# A helical minibinder on ribosomal protein uS5

The binder covers a face of bacterial small ribosomal subunit protein uS5 where β-strands lie beside a helix, mixing hydrophobic side chains with charged ones. All structures and binding outcomes here come from computation, and none has been measured.

Target: MAKAGEEFIEKIIQISRVTKVTKGGKKLRFAALVVVGDGKGKVGFGLGKAPEVPDAIRKAIDKAKKTMIQIPIVKGTIPHSIKVKFGASSLLLKPAPAGTGVIAGGTVRAVMDAAGITDIVTKAIGSTNPHNLIKATFRALSQIQGLDYVARKRGKEVDEILARVRA

Starting binder: EKLKGMDKEEREQVIKQMKNFGEYYRSRYKNGELSRKQARELFLEYSKVFLKNMKPFLTPEEIEKLIEEIEKGLKELEQ

The two are predicted to dock like this:
Amino acid sequence: MAKAGEEFIEKIIQISRVTKVTKGGKKLRFAALVVVGDGKGKVGFGLGKAPEVPDAIRKAIDKAKKTMIQIPIVKGTIPHSIKVKFGASSLLLKPAPAGTGVIAGGTVRAVMDAAGITDIVTKAIGSTNPHNLIKATFRALSQIQGLDYVARKRGKEVDEILARVRA
Amino acid sequence: EKLKGMDKEEREQVIKQMKNFGEYYRSRYKNGELSRKQARELFLEYSKVFLKNMKPFLTPEEIEKLIEEIEKGLKELEQ
């Protein structure tokens, strides 16, 4: 067997320092922003904070696993283009043919890699803050899943579902 | 603004985290959560991101220490 059935892809986006103000003064803490996916369209992200980085990573992974979404990947790419805004960031995702690779900055690339998207063109406009950019990425990916779901439900939900089951 | 300012105690804690990384990924390998290959790949990937993010706050000597700890961690994950 090539791999165990519960293997997840972990990608680290950022590890940053955070200052926590307490009654005794300021204390150093770390924040870890992590993406987790199965490489087959299931992907999530999480932000964890702790006095030590391993603990922050563990918390971030736990959160990412609890908030995963499913992306309808078709031949290594997404089914259609989408553009979203989140705060000062804008993100455009466009399908791409096989062989294109992932054209993305580090934050978006990590999400695509963890999700198992192998061919896509992306463009980030405005703020490149990793937390905002990852939220924009997940907002875009969630809308793609939502559009596919709505299309199936609206006019073809019975016939298309039955065709897939019989196939 | 003191965004790049860390005092010496904070910088020492940053360097300590590389030892904690090594221990963390060895633990995940030993408890069966990760294969040895996965543990090594994740350790390296997270270490690179950590170094990139902490580098602006460290002296050249402290950066060298961090790199040395990364190398030690990789060797320990070969066992």

The binder's first two helices make most of the contacts. The target strands contribute Glu10, Ile12, Ile15, Arg17, Leu28 and Phe30, and the target helix contributes Val53, Pro54, Ile57 and Arg58. Mutations always refer to the binder. Each variant is built on and compared with the reference, the best design so far.

## Across the strands and the neighboring helix

We begin with p.Phe21Leu + p.Met54Phe. Phe21 rests on target Val53 and Pro54, and Met54 on target Ser16 and Phe30. The predicted interface is plausibly more stable, and this variant becomes the reference. Leu21 only grazes the target helix, while Phe54 spans target Ile15, Ser16, Arg17 and Phe30, although binder Phe50 loses contact with Phe30. The ring's broad coverage may explain the gain, but neither mutation is tested alone.

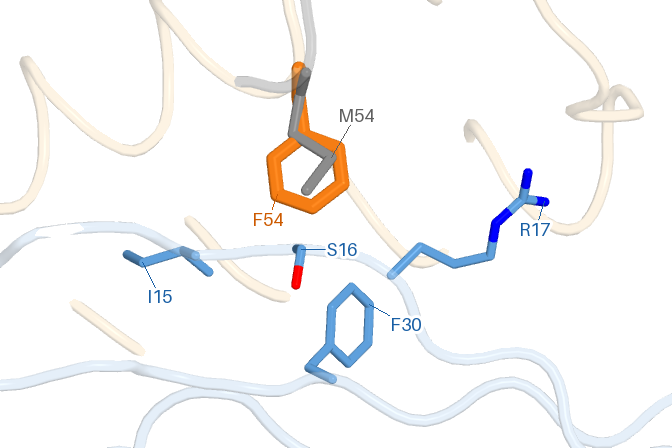
The p.Met54Phe site, with the old side chain in gray, the new one in orange, and target Ile15, Ser16, Arg17 and Phe30 in blue. Each close-up shows one of several predicted models, with close polar atoms joined by dashes; the description keeps to bonds found in a majority of the models.

In p.Gln17Phe + p.Phe54Ile, that ring is replaced along with Gln17, which touches target Phe30, Glu52 and Val53 and hydrogen-bonds to the Val53 backbone. Predicted affinity falls sharply, and the binder cannot be placed reliably. Phenylalanine cannot form the glutamine's hydrogen bond, and isoleucine may cover less of the strands.

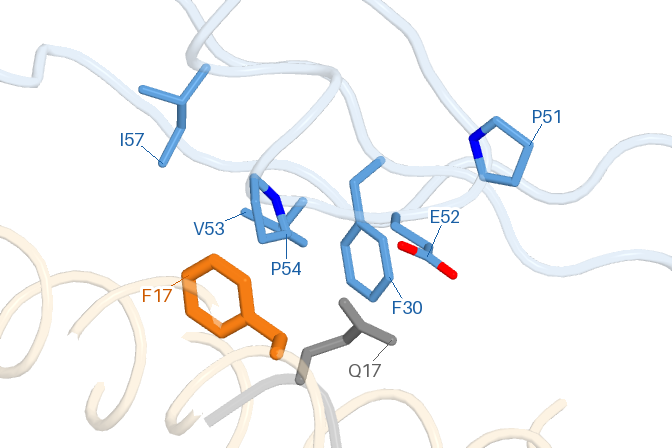
The p.Gln17Phe site near target Phe30, Glu52, Val53 and Pro54.

Next comes p.Arg28Lys + p.Val49Ile + p.Phe50Tyr. Arg28 forms a salt bridge with target Glu10, Val49 meets target Ile12 and Gln14, and Phe50 meets target Ile15. So mutated, the binder is expected to bind less strongly. Lys28 hardly reaches Glu10, Ile49 only brushes the strand, and Tyr50 stays on Ile15. The lost salt bridge is a likely cost, even with the charge conserved.

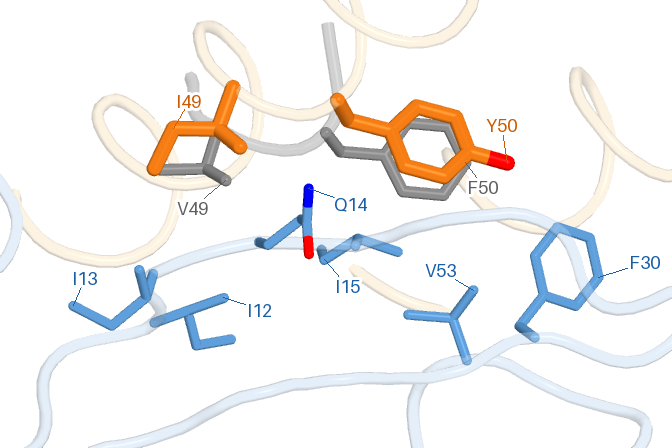
The p.Val49Ile and p.Phe50Tyr sites beside target Ile12, Gln14, Ile15 and Phe30.

## Around target Arg17 and Pro54

Consider p.Glu10Arg + p.Asn20Val + p.Phe54Glu. Binder Glu10 pairs with target Arg17 and touches target Leu28, Asn20 lies on target Pro54, and Phe54 covers the strands. The prediction is a loss of affinity. Val20 stays on Pro54, but Arg10 puts a positive charge beside Arg17. Glu54 gains a salt bridge to Arg17 while giving up Ile15, Ser16 and Phe30. The new charge pair apparently cannot offset the repulsion and lost packing.

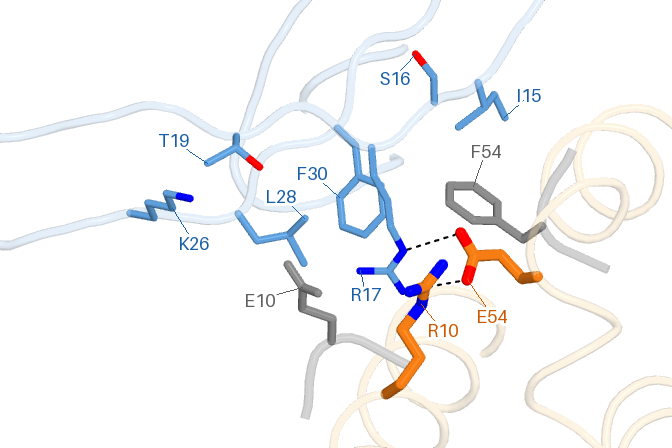
The p.Phe54Glu and p.Glu10Arg sites around target Arg17, Leu28 and Phe30.

In p.Asn20Ser + p.Tyr24His, both original residues touch target Pro54, and Tyr24 also reaches target Ile57. The computed result is essentially no change in binding, so the reference stands. Both replacements keep Pro54, and His24 trades Ile57 for target Arg58, suggesting that this edge accepts smaller polar residues.

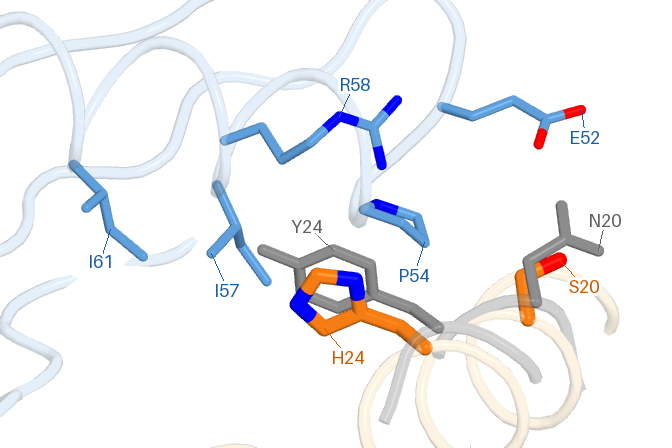
The p.Tyr24His and p.Asn20Ser sites near target Pro54, Ile57 and Arg58.

The variant p.Glu10Gln + p.Leu42Gly + p.Phe54Tyr alters the salt bridge to target Arg17, the Leu42 contact with target Glu10, and the ring over the strands. Its predicted binding is severely impaired. Gln10 keeps only target Leu28, Gly42 makes no lasting contact, and binder Tyr46 loses its hydrogen bond to target Glu10. Tyr54 hydrogen-bonds to the Arg17 backbone but leaves Ile15 and Ser16. Glycine may also weaken the binder's helix.

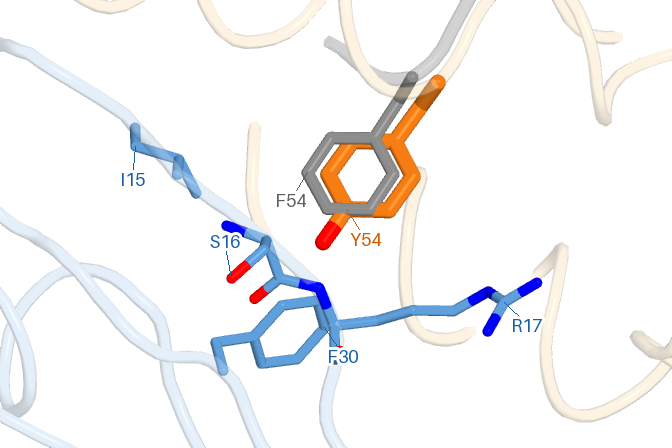
The p.Phe54Tyr site beside target Ile15, Ser16, Arg17 and Phe30.

With p.Asn20His + p.Tyr24Phe + p.Asn53Asp, we revisit the pair on target Pro54 and add Asn53, which touches target Ile15 and hydrogen-bonds to its backbone. The modelled interface is plausibly as stable as before, and the reference is kept. His20 adds a hydrogen bond to target Glu52, Phe24 adds contact with target Arg58, and Asp53 preserves the backbone bond. The Tyr24 hydroxyl seems dispensable, and extra contacts need not bring a gain.

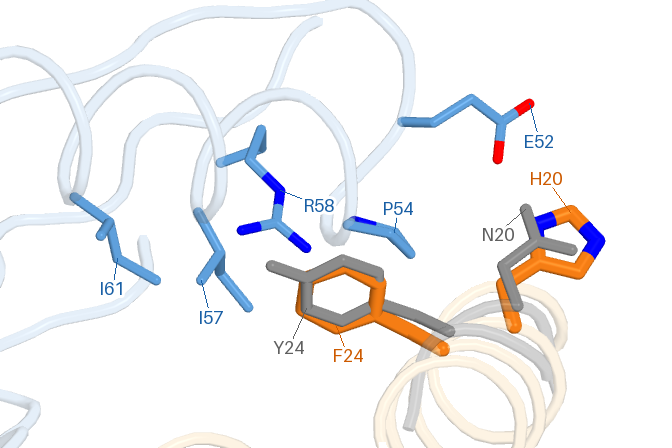
The p.Tyr24Phe and p.Asn20His sites near target Glu52, Pro54, Ile57 and Arg58.

Now take p.Asn20Val + p.Arg28Phe, replacing a neighbor of target Pro54 and the salt-bridge partner of target Glu10. Computed affinity falls relative to the reference. Val20 retains Pro54, but Phe28 finds no stable contact and binder Tyr24 slips off target Ile57. Losing the charge pair is a probable cause, though valine may contribute.

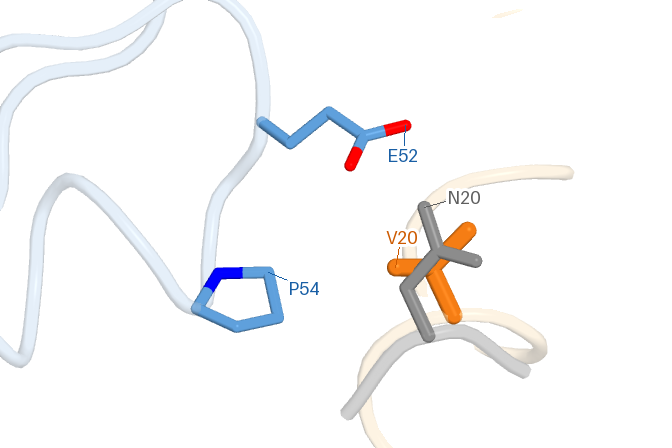
The p.Asn20Val site beside target Glu52 and Pro54.

## From target Phe30 to target Glu10

The variant p.Gln17Asn + p.Arg28Glu + p.Phe54Gly changes the residues that bond to the target Val53 backbone, pair with target Glu10 and cover target Phe30. This binder is predicted to bind far less strongly, with no dependable bound arrangement. Asparagine may be too short, glutamate would repel Glu10, and glycine has no side chain to bury.

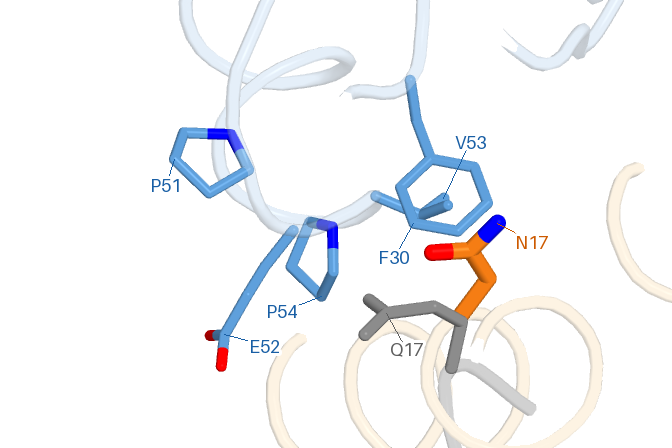
The p.Gln17Asn variant laid onto the earlier design's pose, near target Phe30, Glu52 and Val53.

In p.Tyr24Trp + p.Glu45Tyr, Tyr24 starts on target Pro54 and Ile57, while Glu45 only skims target Ile12. A loss of affinity is predicted. Trp24 adds target Arg58, and Tyr45 meets target Lys11 and Ile12, hydrogen-bonding to the Ile12 backbone. Binder Val49 loses target Gln14, but the contacts do not really explain the decline.

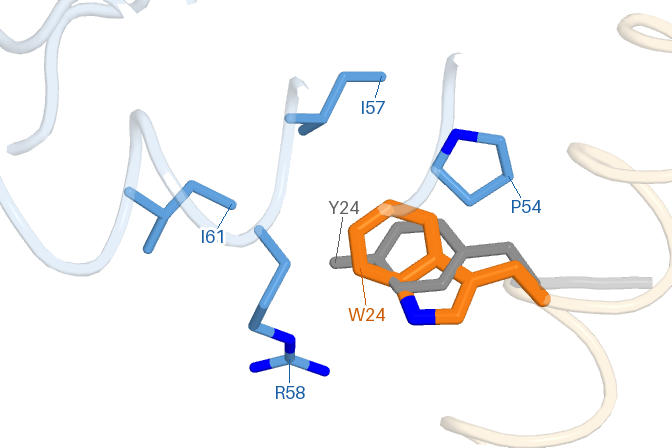
The p.Tyr24Trp site against target Pro54, Ile57, Arg58 and Ile61.

For p.Leu21Trp + p.Glu33Ala, Leu21 lightly touches target Val53, Pro54 and Ile57, and loop residue Glu33 has no persistent partner. The calculation gives a much worse binder whose position is uncertain. Tryptophan may be too bulky for a site that accommodates leucine or phenylalanine.

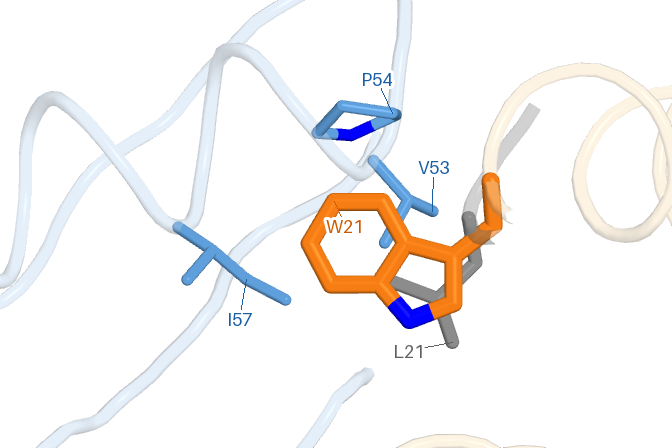
The p.Leu21Trp site facing target Val53, Pro54 and Ile57.

The pair p.Gly32Asp + p.Leu42His changes a loop glycine with no regular target contact and the leucine against target Glu10. Modelled binding is impaired. Asp32 stays clear of the target and His42 still touches Glu10, but binder Tyr46 loses its hydrogen bond there. That bond also disappears in the Gly42 variant, so leucine may help position it.

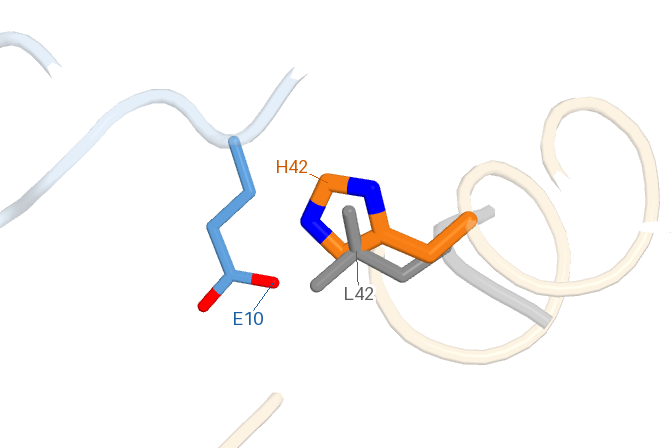
The p.Leu42His site beside target Glu10.

In p.Gly5Ser + p.Phe54Tyr, both original residues meet target Arg17, Gly5 through a backbone hydrogen bond and Phe54 as part of its strand contacts. The predicted interface is plausibly less stable. Ser5 loses its hold, while Tyr54 again bonds to the Arg17 backbone and leaves Ile15 and Ser16, this time Phe30 too. The hydroxyl may draw the ring away from the hydrophobic surface.

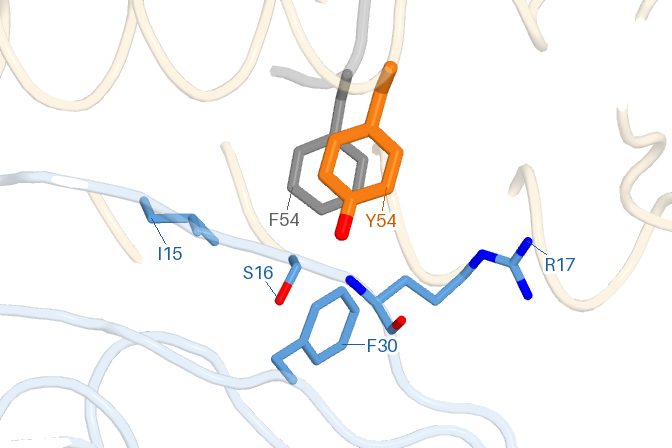
The p.Phe54Tyr site near target Ile15, Ser16, Arg17 and Phe30.

## The target backbone and its flanking side chains

Consider p.Gln13Ser + p.Gln17Ala + p.Leu42Lys. Gln13 grazes target Leu28 and Phe30, Gln17 bonds to the target Val53 backbone, and Leu42 adjoins target Glu10. Expected affinity drops steeply, and no trustworthy complex emerges. Alanine cannot supply the Gln17 hydrogen bond, although the other mutations may share responsibility.

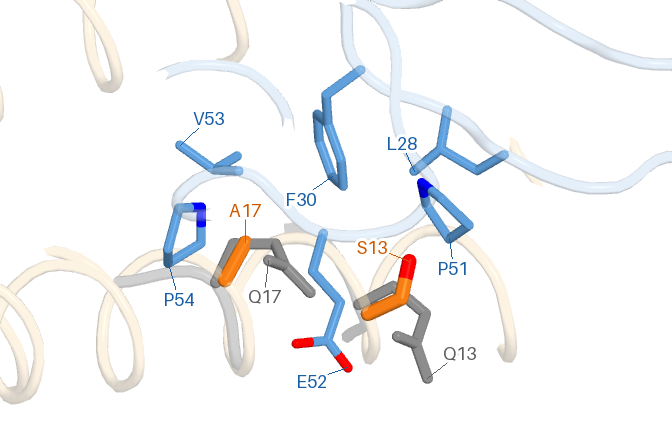
The p.Gln17Ala and p.Gln13Ser sites near target Leu28, Phe30 and Val53.

The variant p.Lys4Asp + p.Gln17Tyr replaces a loop lysine that just reaches target Arg17, together with the same glutamine. It is predicted to bind much less strongly, and its placement is unresolved. Since Lys4 makes so little contact, suspicion falls on Tyr17, whose rigid ring probably cannot reproduce the amide's fit.

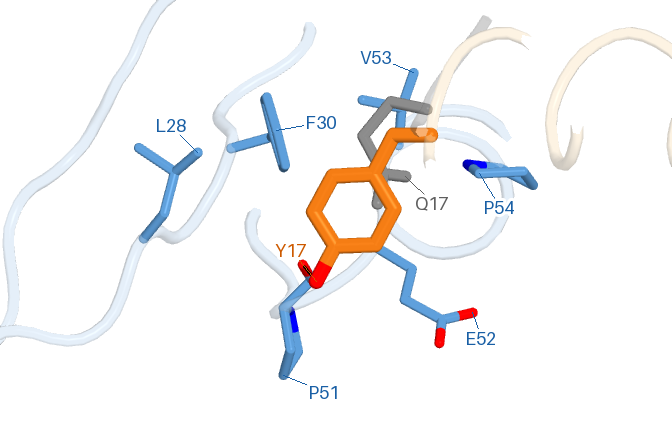
The p.Gln17Tyr site near target Phe30, Glu52, Val53 and Pro54.

With p.Arg28Tyr + p.Gly32Trp + p.Asn53Leu, we change the partner of target Glu10, the loop glycine, and the residue bonded to the target Ile15 backbone. The computed affinity loss is large, with no convincing binding mode. Tyrosine cannot make the salt bridge, nor leucine the hydrogen bond, and tryptophan may strain the loop.

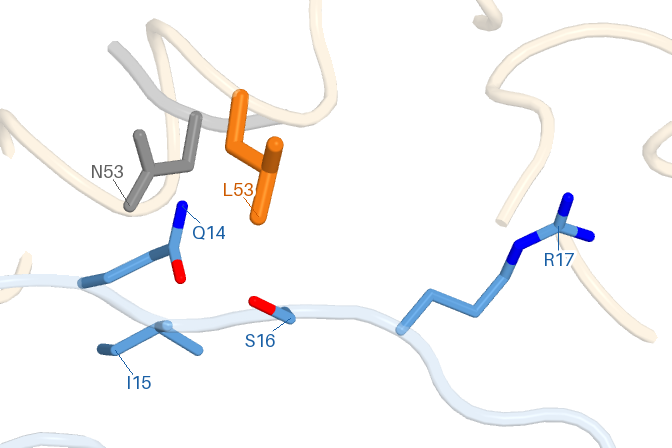
The p.Asn53Leu site along target Gln14, Ile15, Ser16 and Arg17.

Next is p.Glu10Asp + p.Val49Ala + p.Leu66Phe. Binder Glu10 meets target Arg17 and Leu28, Val49 meets target Ile12 and Gln14, and Leu66, in the third helix, has no steady target contact. The prediction is a better binder, which becomes the reference. Asp10 keeps Leu28 without the salt bridge, Ala49 keeps Ile12, and Phe66 stays off the interface. Binder Gln13 now sits against target Phe30, and Tyr46 gains packing with target Glu10 and Val34. Smaller side chains may let the helices settle closer, or Phe66 may act within the binder.

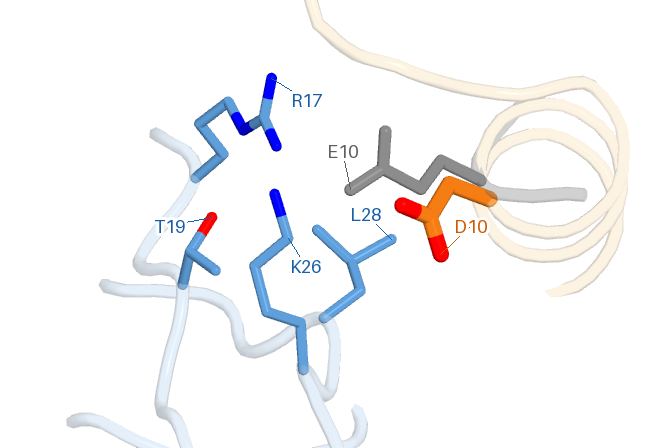
The p.Glu10Asp site near target Arg17, Thr19, Lys26 and Leu28.

In p.Tyr25Met + p.Arg28Glu + p.Asn53Phe, Tyr25 hydrogen-bonds to target Glu10, Arg28 pairs with that same residue, and Asn53 bonds to the target Ile15 backbone. Predicted binding is badly impaired, leaving the binder without a well-defined position. The likely cause is that the replacements cannot make these polar interactions, with Glu28 adding repulsion.

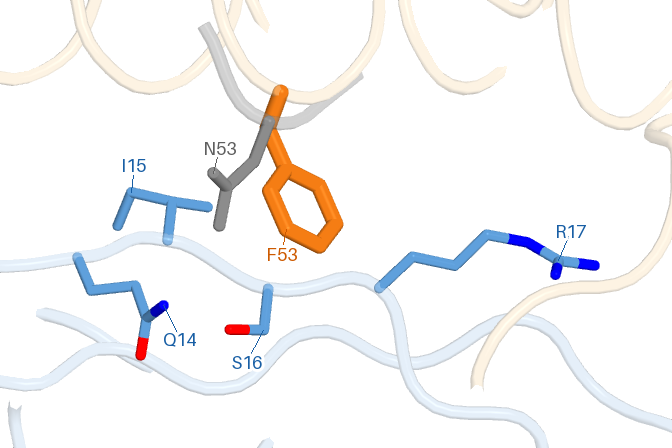
The p.Asn53Phe site along target Gln14, Ile15, Ser16 and Arg17.

## What this surface asks of a binder

The best design carries p.Glu10Asp + p.Phe21Leu + p.Val49Ala + p.Met54Phe + p.Leu66Phe. It is predicted to bind far better than the starting design, with a confidently modelled interface.

Final binder: EKLKGMDKEDREQVIKQMKNLGEYYRSRYKNGELSRKQARELFLEYSKAFLKNFKPFLTPEEIEKFIEEIEKGLKELEQ

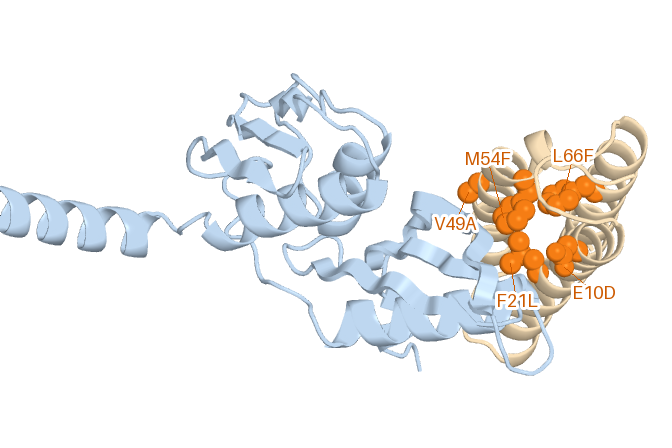
The whole final complex, with the target in pale blue, the binder in pale orange, and side chains that differ from the start as orange spheres.

Every variant combines mutations, so preferences at individual positions remain inferences. The predictions favor aromatic coverage of the strands, with binder Phe54 over target Ile15, Ser16, Arg17 and Phe30, Phe50 alongside it, and Tyr46 on target Ile12, Val34 and Ile57. They also favor polar side chains that reach the target backbone: glutamine at binder position 17 for Val53, and asparagine or aspartate at position 53 for Ile15. Target Glu10 is best served by binder Arg28, with hydrogen bonds from Tyr25 and Tyr46 and with Leu42 nearby.

Elsewhere, the predictions favor modest size, as in binder Asp10, Leu21 and Ala49, and the salt bridge to target Arg17 appears optional. Position 20 tolerates asparagine, serine or histidine, and position 24 tolerates tyrosine, phenylalanine or histidine. The predictions argue against replacing Gln17, Arg28 or Phe54, even with close relatives, and against hydrophobic residues at position 53, tryptophan against the target helix, and like charges facing target Glu10 or Arg17.